A binder at this site on the ribosomal processing cysteine protease Prp, from Eubacteriales, faces a mixed surface. Helix, loop and strand bring nonpolar side chains together with charged ones and with backbone groups, and any polar group that gets buried needs a partner to replace water.

Target sequence: MIKITIYRNADKQYVRLHCIGHAGFARAGEDIVCAGVSALVINTLNAMEKLTDETFEADTDQTSGLIDVRFQTPVRHDGKLLLDTLVLGLQDIQNQYGTDYSLLTFKEV

Starting nanobody (VHH): EVQLVESGGGLVQAGESLRLSCAASGSVISTSKVGWYRQPPGKQREGVAAIIATGSTYYAESVKGRFAISKANAKNTVYLQMNSLRPEDTAVYYCKVSHDFKNYWGQGTQVTVSS

This is the structural model for those sequences.
Amino acid sequence: MIKITIYRNADKQYVRLHCIGHAGFARAGEDIVCAGVSALVINTLNAMEKLTDETFEADTDQTSGLIDVRFQTPVRHDGKLLLDTLVLGLQDIQNQYGTDYSLLTFKEV
Amino acid sequence: EVQLVESGGGLVQAGESLRLSCAASGSVISTSKVGWYRQPPGKQREGVAAIIATGSTYYAESVKGRFAISKANAKNTVYLQMNSLRPEDTAVYYCKVSHDFKNYWGQGTQVTVSS
């Protein structure tokens, strides 16, 4: 199971993205969900790094499936669009396959 | 690991121009976001200019129209052209490369603008 937590400040600006976990021993749907979630997260981070002026660093660990992204300043318009697009994709995956394989959570900080 | 070396700083008179260079190890400039930052005396480091992988550029409001960022991908080098310099542009200037979700910084080059 992959757990995704998205942190927003009081003004609803993105400040942190935390992802952890792997597909467990697979049911067929779990392999598809884990691949989809991983592709969306990595593509979003690549786009933010290469195509916007947003500043962040990410800690990653392939053993645990950790991706922990901290934004140096609250995310601005271009980064917000990219992260809103990620949330849309993750919500669609969760709606299609349920919460047994991926769980998206929002937290206010 | 990416190593960055800034050069081209110095002492100039207000109204003059200066060109900074940032040479990077490895062939990372063409595929990475690169930026220039500055730290004025007694102040926090602030963003000055950035160029993203597509070539689009971003500038702090205080330098728009005076500064221009560019890349020479074949030389793995980023430039900052600084025109119409003012005493408030006095700072240590740093280049930054964002690569593989990490930020790499140069050691800095001093720019001093006398009135």

All structures and changes in binding here are predictions, not measurements. Numbering runs sequentially along each chain, not by an antibody scheme. Each step makes replacements in the incumbent, the best nanobody so far, and is judged against it.

The opening step combines Ala53Val in CDR2 with Phe101Trp in CDR3, and is expected to enhance affinity. Val53 keeps alanine's packing and backbone hydrogen bond with target Lys50. Like phenylalanine, Trp101 lies against target Leu45, Phe56 and Ala58, but its larger ring also reaches Ile42, Thr60 and Ile67, and it hydrogen-bonds to Asn46. Fuller coverage of this largely nonpolar patch is a plausible cause, though the replacements are not separated. Both carry forward.

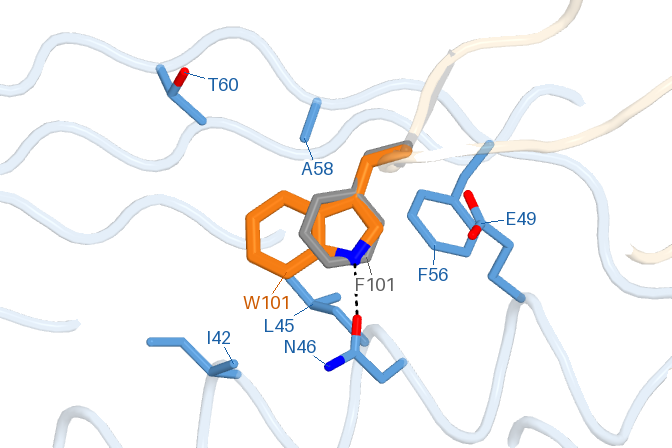
Phe101Trp near target Ile42, Leu45, Asn46 and Phe56, with the old side chain gray, the new one orange and target residues blue. Dashes in these pictures mark polar contacts in a single prediction; a bond that most other predictions lack is treated as absent in the text.

Thr31Asp in CDR1 with His99Met in CDR3 is predicted to be advantageous. Position 31 keeps its backbone hydrogen bond to target Lys50, and position 99 still only grazes target Glu49. A carboxylate near lysine could help, but the contacts do not explain the gain. The pair joins the incumbent.

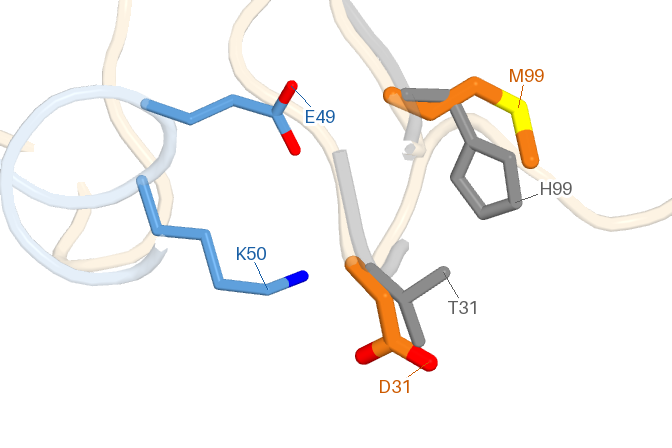
Thr31Asp and His99Met with target Glu49 and Lys50.

With Tyr58Asn in CDR2, the nanobody is less likely to bind, by the model. Tyrosine rests against Asp53 in the target's loop, which the shorter asparagine hardly reaches. The ring's lost surface probably matters, and tyrosine stays.

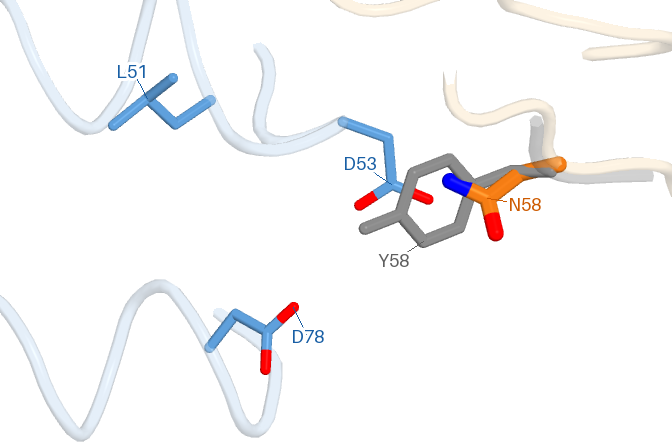
Tyr58Asn with target Leu51, Asp53 and Asp78.

Asp100Asn and Asn103Gly, both in CDR3, are together predicted to be harmless, leaving the incumbent unchanged. Position 100 bonds to target Glu49 through its backbone, which either residue can do. Gly103 keeps a backbone bond to target Glu57 but lacks asparagine's bond to the Phe56 backbone. The binder's Tyr37 and Lys96 also lose their hydrogen bonds to target Thr55, so these links appear dispensable here.

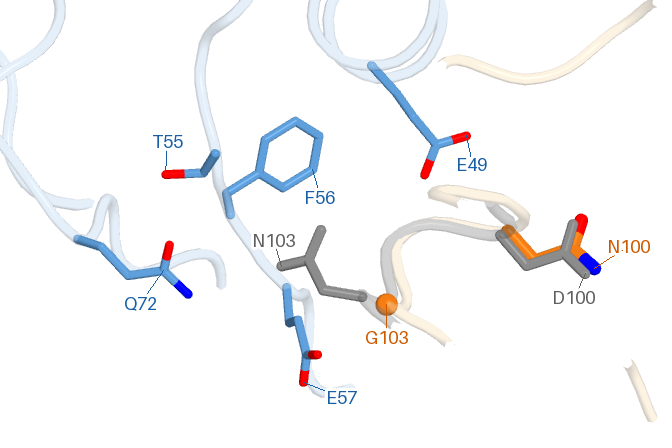
Asp100Asn and Asn103Gly with target Glu49, Thr55, Phe56 and Glu57.

Met99Asn with Asn103Tyr is expected to reduce affinity sharply. Position 99 remains marginal. Tyr103 packs against target Phe56, but its backbone bond to Glu57 goes, as do the Thr55 links and the backbone pairing of binder Trp101 with target Ala58. A new salt bridge from binder Asp31 to target Lys50 and a hydrogen bond from binder Ser98 to target Glu49 do not compensate. The bulky ring may push CDR3 off the target's strand. Neither replacement is kept.

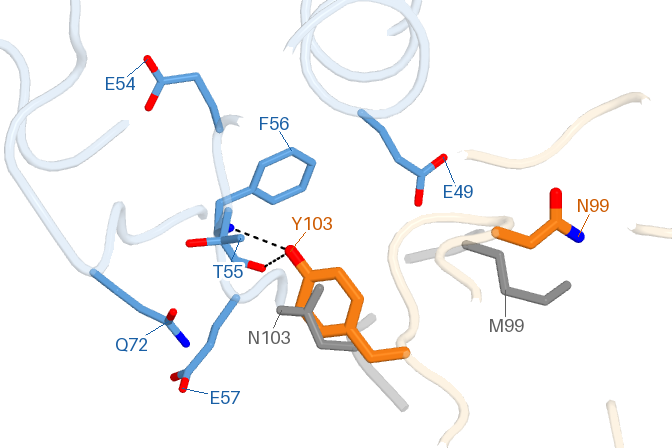
Met99Asn and Asn103Tyr with target Glu49, Thr55, Phe56 and Glu57.

The next step, Asp31Thr with Trp101Phe, restores two starting residues and is predicted to be harmful. Thr31 retains the backbone bond to target Lys50. Phe101 gives up target Ile42, Thr60 and Ile67 and cannot hydrogen-bond to Asn46. That suggests the indole is valuable, although losing the charge at 31 may contribute. The incumbent stands.

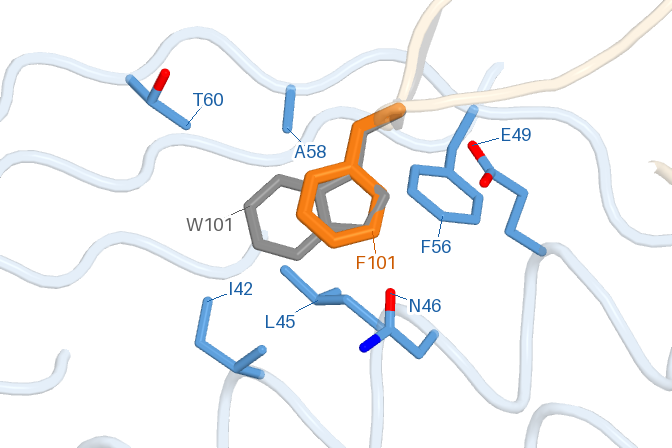
Trp101Phe with target Ile42, Leu45, Asn46 and Thr60.

Val53Ala with Trp101Leu makes the design far less likely to bind, by the model, and is dropped. Ala53 contacts target Lys50 as valine does, but Leu101 packs only against target Leu45 and Phe56 and loses the bonds to Asn46 and Ala58. Neighboring binder Lys102 and Asn103 lose their links to target Glu57, Ala58 and Asp59. A large ring at 101 may therefore seat this whole stretch of CDR3.

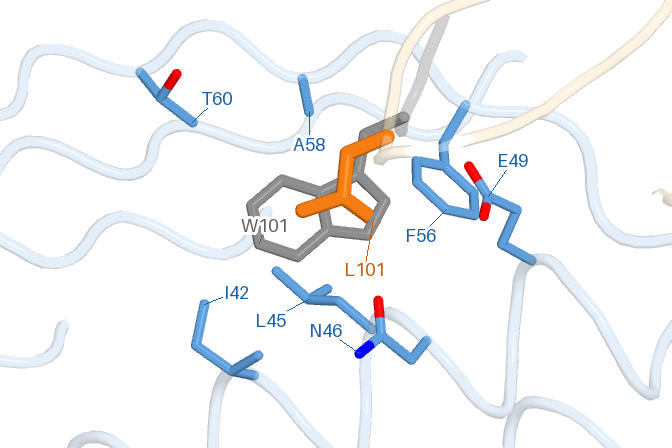
Trp101Leu with target Leu45, Asn46, Phe56 and Ala58.

For Asp100Glu with Asn103Asp, the predicted effect is damaging. Glu100 preserves the backbone bond to target Glu49. Asp103 loses asparagine's bonds to target Phe56 and Glu57, and the Thr55 links disappear. It also sets a negative charge beside Glu57, a repulsion that could explain why this pair fares worse than the one containing glycine. It is discarded.

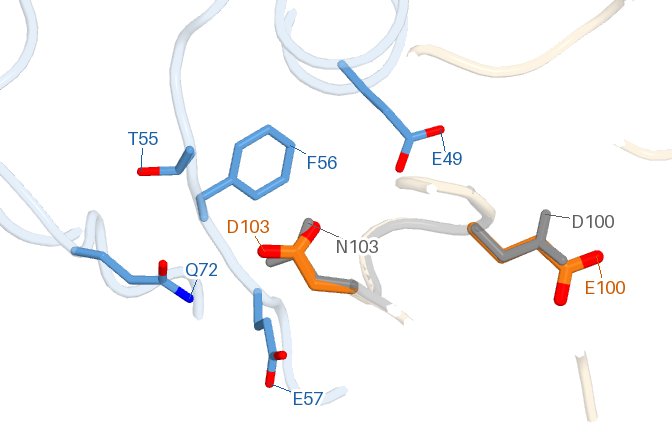
Asp100Glu and Asn103Asp with target Glu49, Phe56 and Glu57.

Ile52Ala and Tyr58Leu, both in CDR2, are predicted to be very harmful together. Isoleucine covers target Leu51 and Thr52, whereas alanine merely brushes Lys50. Leu58 still meets target Asp53, and binder Asn103 gains a hydrogen bond to target Gln72. A gap at 52 is a likely cost, but the missing tyrosine may share the blame. The incumbent is retained.

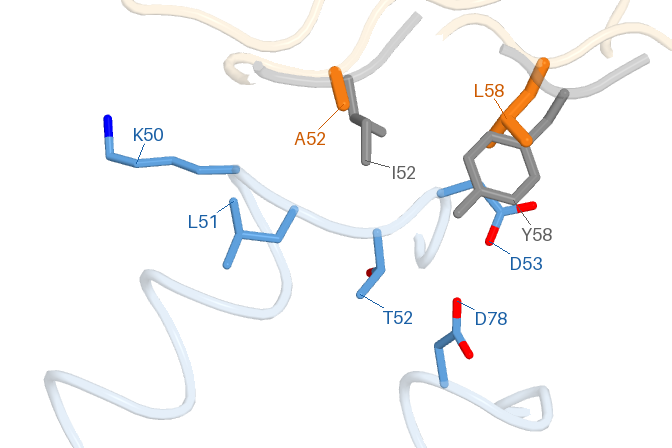
Ile52Ala and Tyr58Leu with target Lys50, Leu51, Thr52 and Asp53.

Thr54Val, also in CDR2, is expected to reduce affinity. Valine packs against target Leu51, which threonine scarcely touches, so the contacts do not account for the loss. Threonine remains.

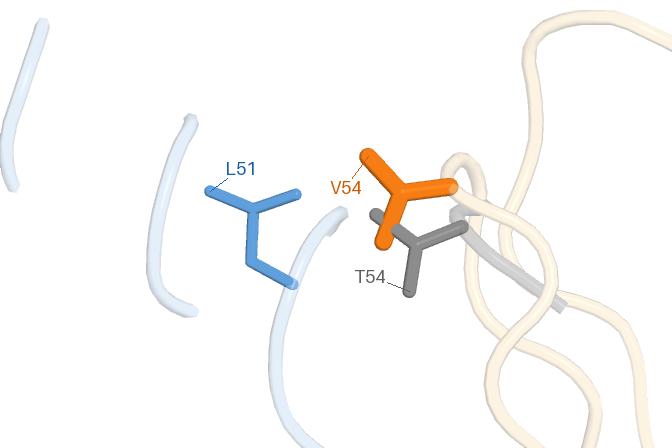
Thr54Val beside target Leu51.

Within CDR3, Ser98Gly with Trp101Tyr is predicted to be damaging. Glycine gives up serine's packing against target Glu49. Tyr101 keeps the hydrogen bond to target Asn46 and the backbone bonds, but no longer packs against Ile42 or Ile67. Polar bonding seems not to substitute for the indole's reach, though the glycine may also cost something. Neither is adopted.

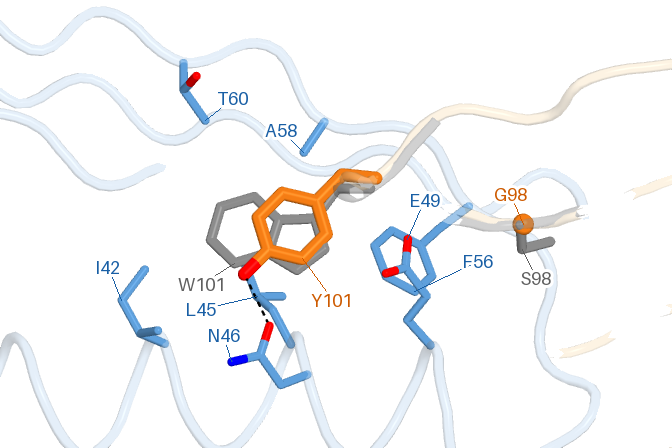
Trp101Tyr and Ser98Gly with target Ile42, Asn46, Glu49 and Phe56.

Ile52Thr makes the nanobody more likely to bind, by the model. Threonine packs against target Leu51 and Thr52 as isoleucine does, and binder Tyr58 gains a hydrogen bond to target Asp78. The smaller branched side chain may preserve the fit while letting tyrosine settle closer. This design becomes the incumbent.

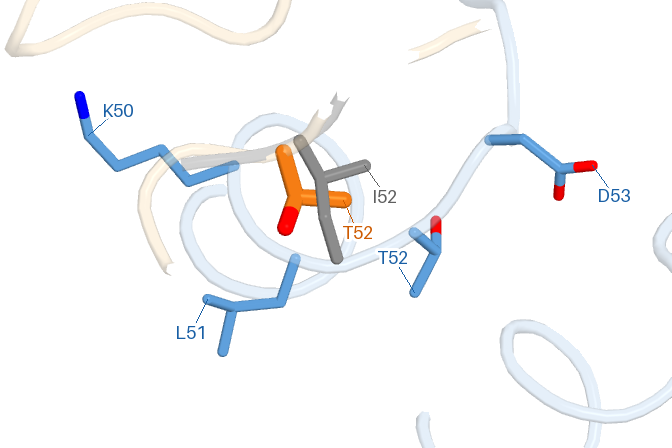
Ile52Thr with target Lys50, Leu51, Thr52 and Asp53.

At the same position, Thr52Asn is predicted to be harmful. Asparagine touches target Leu51 and hydrogen-bonds to its backbone, but packing against target Thr52 is lost, along with the bond from binder Tyr58 to target Asp78. Shape appears to count for more than polarity alone, and threonine is kept.

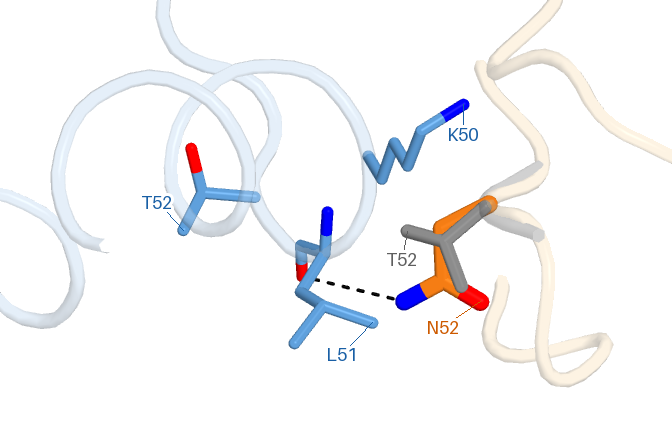
Thr52Asn with target Lys50, Leu51 and Thr52.

Asp100Leu with Trp101Leu is expected to reduce affinity greatly. The variant cannot be placed reliably on the target, so its contacts are unknown. The result agrees with the earlier leucine at 101, without ruling out harm from position 100. The incumbent holds.

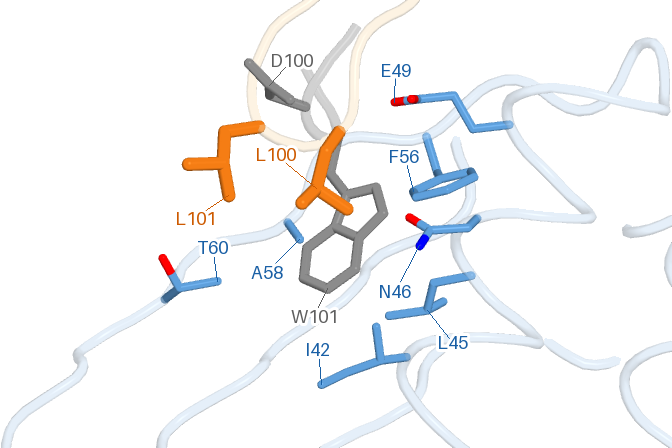
Asp100Leu and Trp101Leu, laid onto the earlier design's pose, with target Leu45, Glu49 and Phe56.

Ser32Asn in CDR1 with Lys102Arg in CDR3 is predicted to be tolerated, with no real gain, and is not adopted. Asn32 hydrogen-bonds to target Lys50, where serine has no lasting contact. Arg102 only skims the target, forfeiting lysine's packing on Glu57, bond to the Ala58 backbone and salt bridge to Asp59. These effects might cancel, or both might be small.

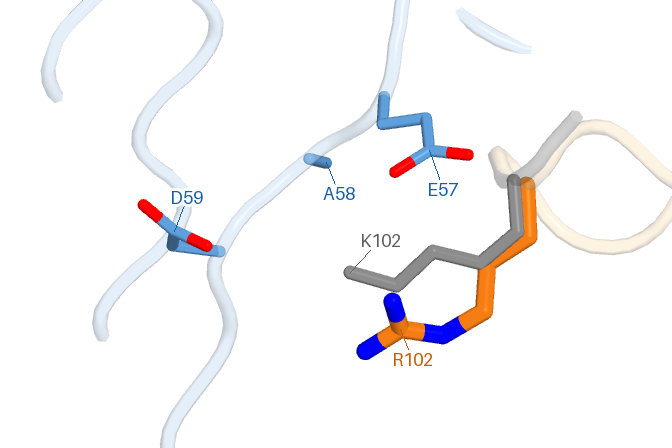
Lys102Arg with target Glu57, Ala58 and Asp59.

Pairing Lys102Arg with Ser56Thr in CDR2 is predicted to be harmless, and the incumbent stays. Neither residue at 56 contacts the target steadily, and arginine again loses lysine's interactions. With no new bond to offset that loss, the salt bridge to target Asp59 probably contributes little.

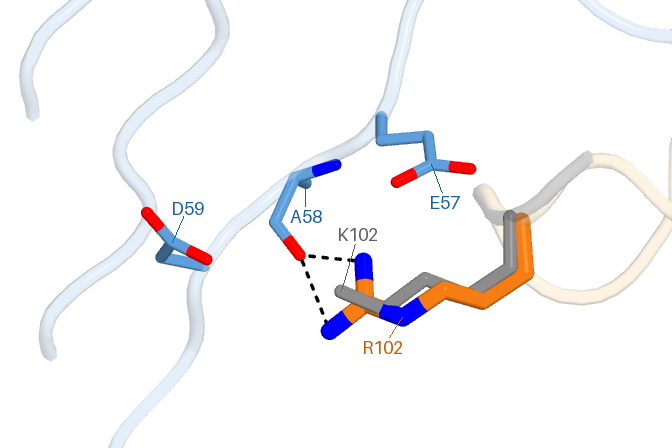
Lys102Arg beside target Glu57, Ala58 and Asp59.

Asp31Phe with Asn103Tyr leaves the design much less likely to bind, by the model. Phe31 keeps the backbone bond to target Lys50. Tyr103 packs against target Thr55 and Phe56 but loses its bond to Glu57. Binder Tyr37 and Lys96 release target Thr55, and binder Lys102 loses its bond to target Ala58. Both pairs containing Tyr103 fare badly, which implicates its bulk without isolating it. Both replacements are dropped.

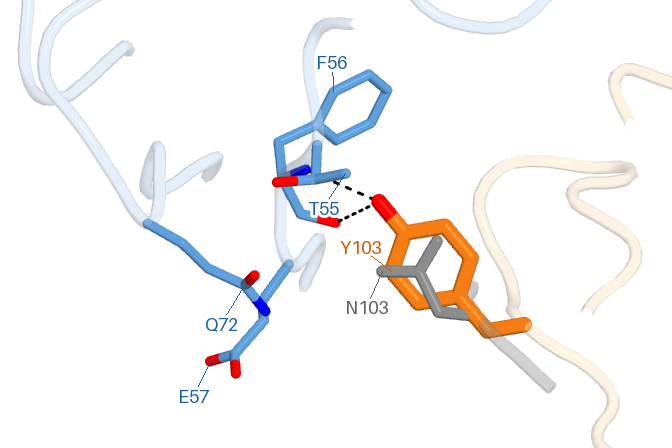
Asn103Tyr with target Thr55, Phe56, Glu57 and Gln72.

The best design carries Thr31Asp, Ile52Thr, Ala53Val, His99Met and Phe101Trp. Its interface is modelled with confidence, and it is far more likely to bind than the start, by the model.

Final sequence: EVQLVESGGGLVQAGESLRLSCAASGSVISDSKVGWYRQPPGKQREGVAAITVTGSTYYAESVKGRFAISKANAKNTVYLQMNSLRPEDTAVYYCKVSMDWKNYWGQGTQVTVSS

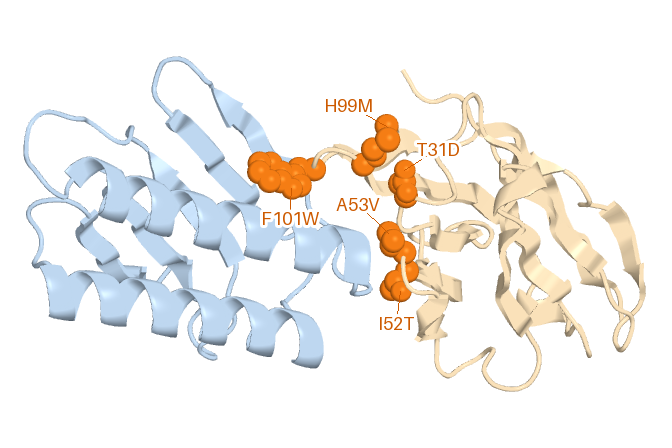
The final complex, with the target pale blue, the binder pale orange and side chains differing from the start as orange spheres.

The predictions favor tryptophan at binder position 101, spanning target Ile42, Leu45, Phe56 and Ile67 and hydrogen-bonding to Asn46, with the CDR3 backbone lying along target Glu57 and Ala58. In CDR2 they favor compact, branched threonine at 52 against target Leu51 and Thr52, tyrosine at 58 reaching target Asp53 and Asp78, and threonine over valine at 54. Asp31, Val53 and Met99 of the binder are supported only in combination, and position 102 accepts lysine or arginine. Position 103 appears to need a small, uncharged residue. The predictions argue against smaller side chains at 101, bulk or negative charge at 103, and trimming 52 and 58 together.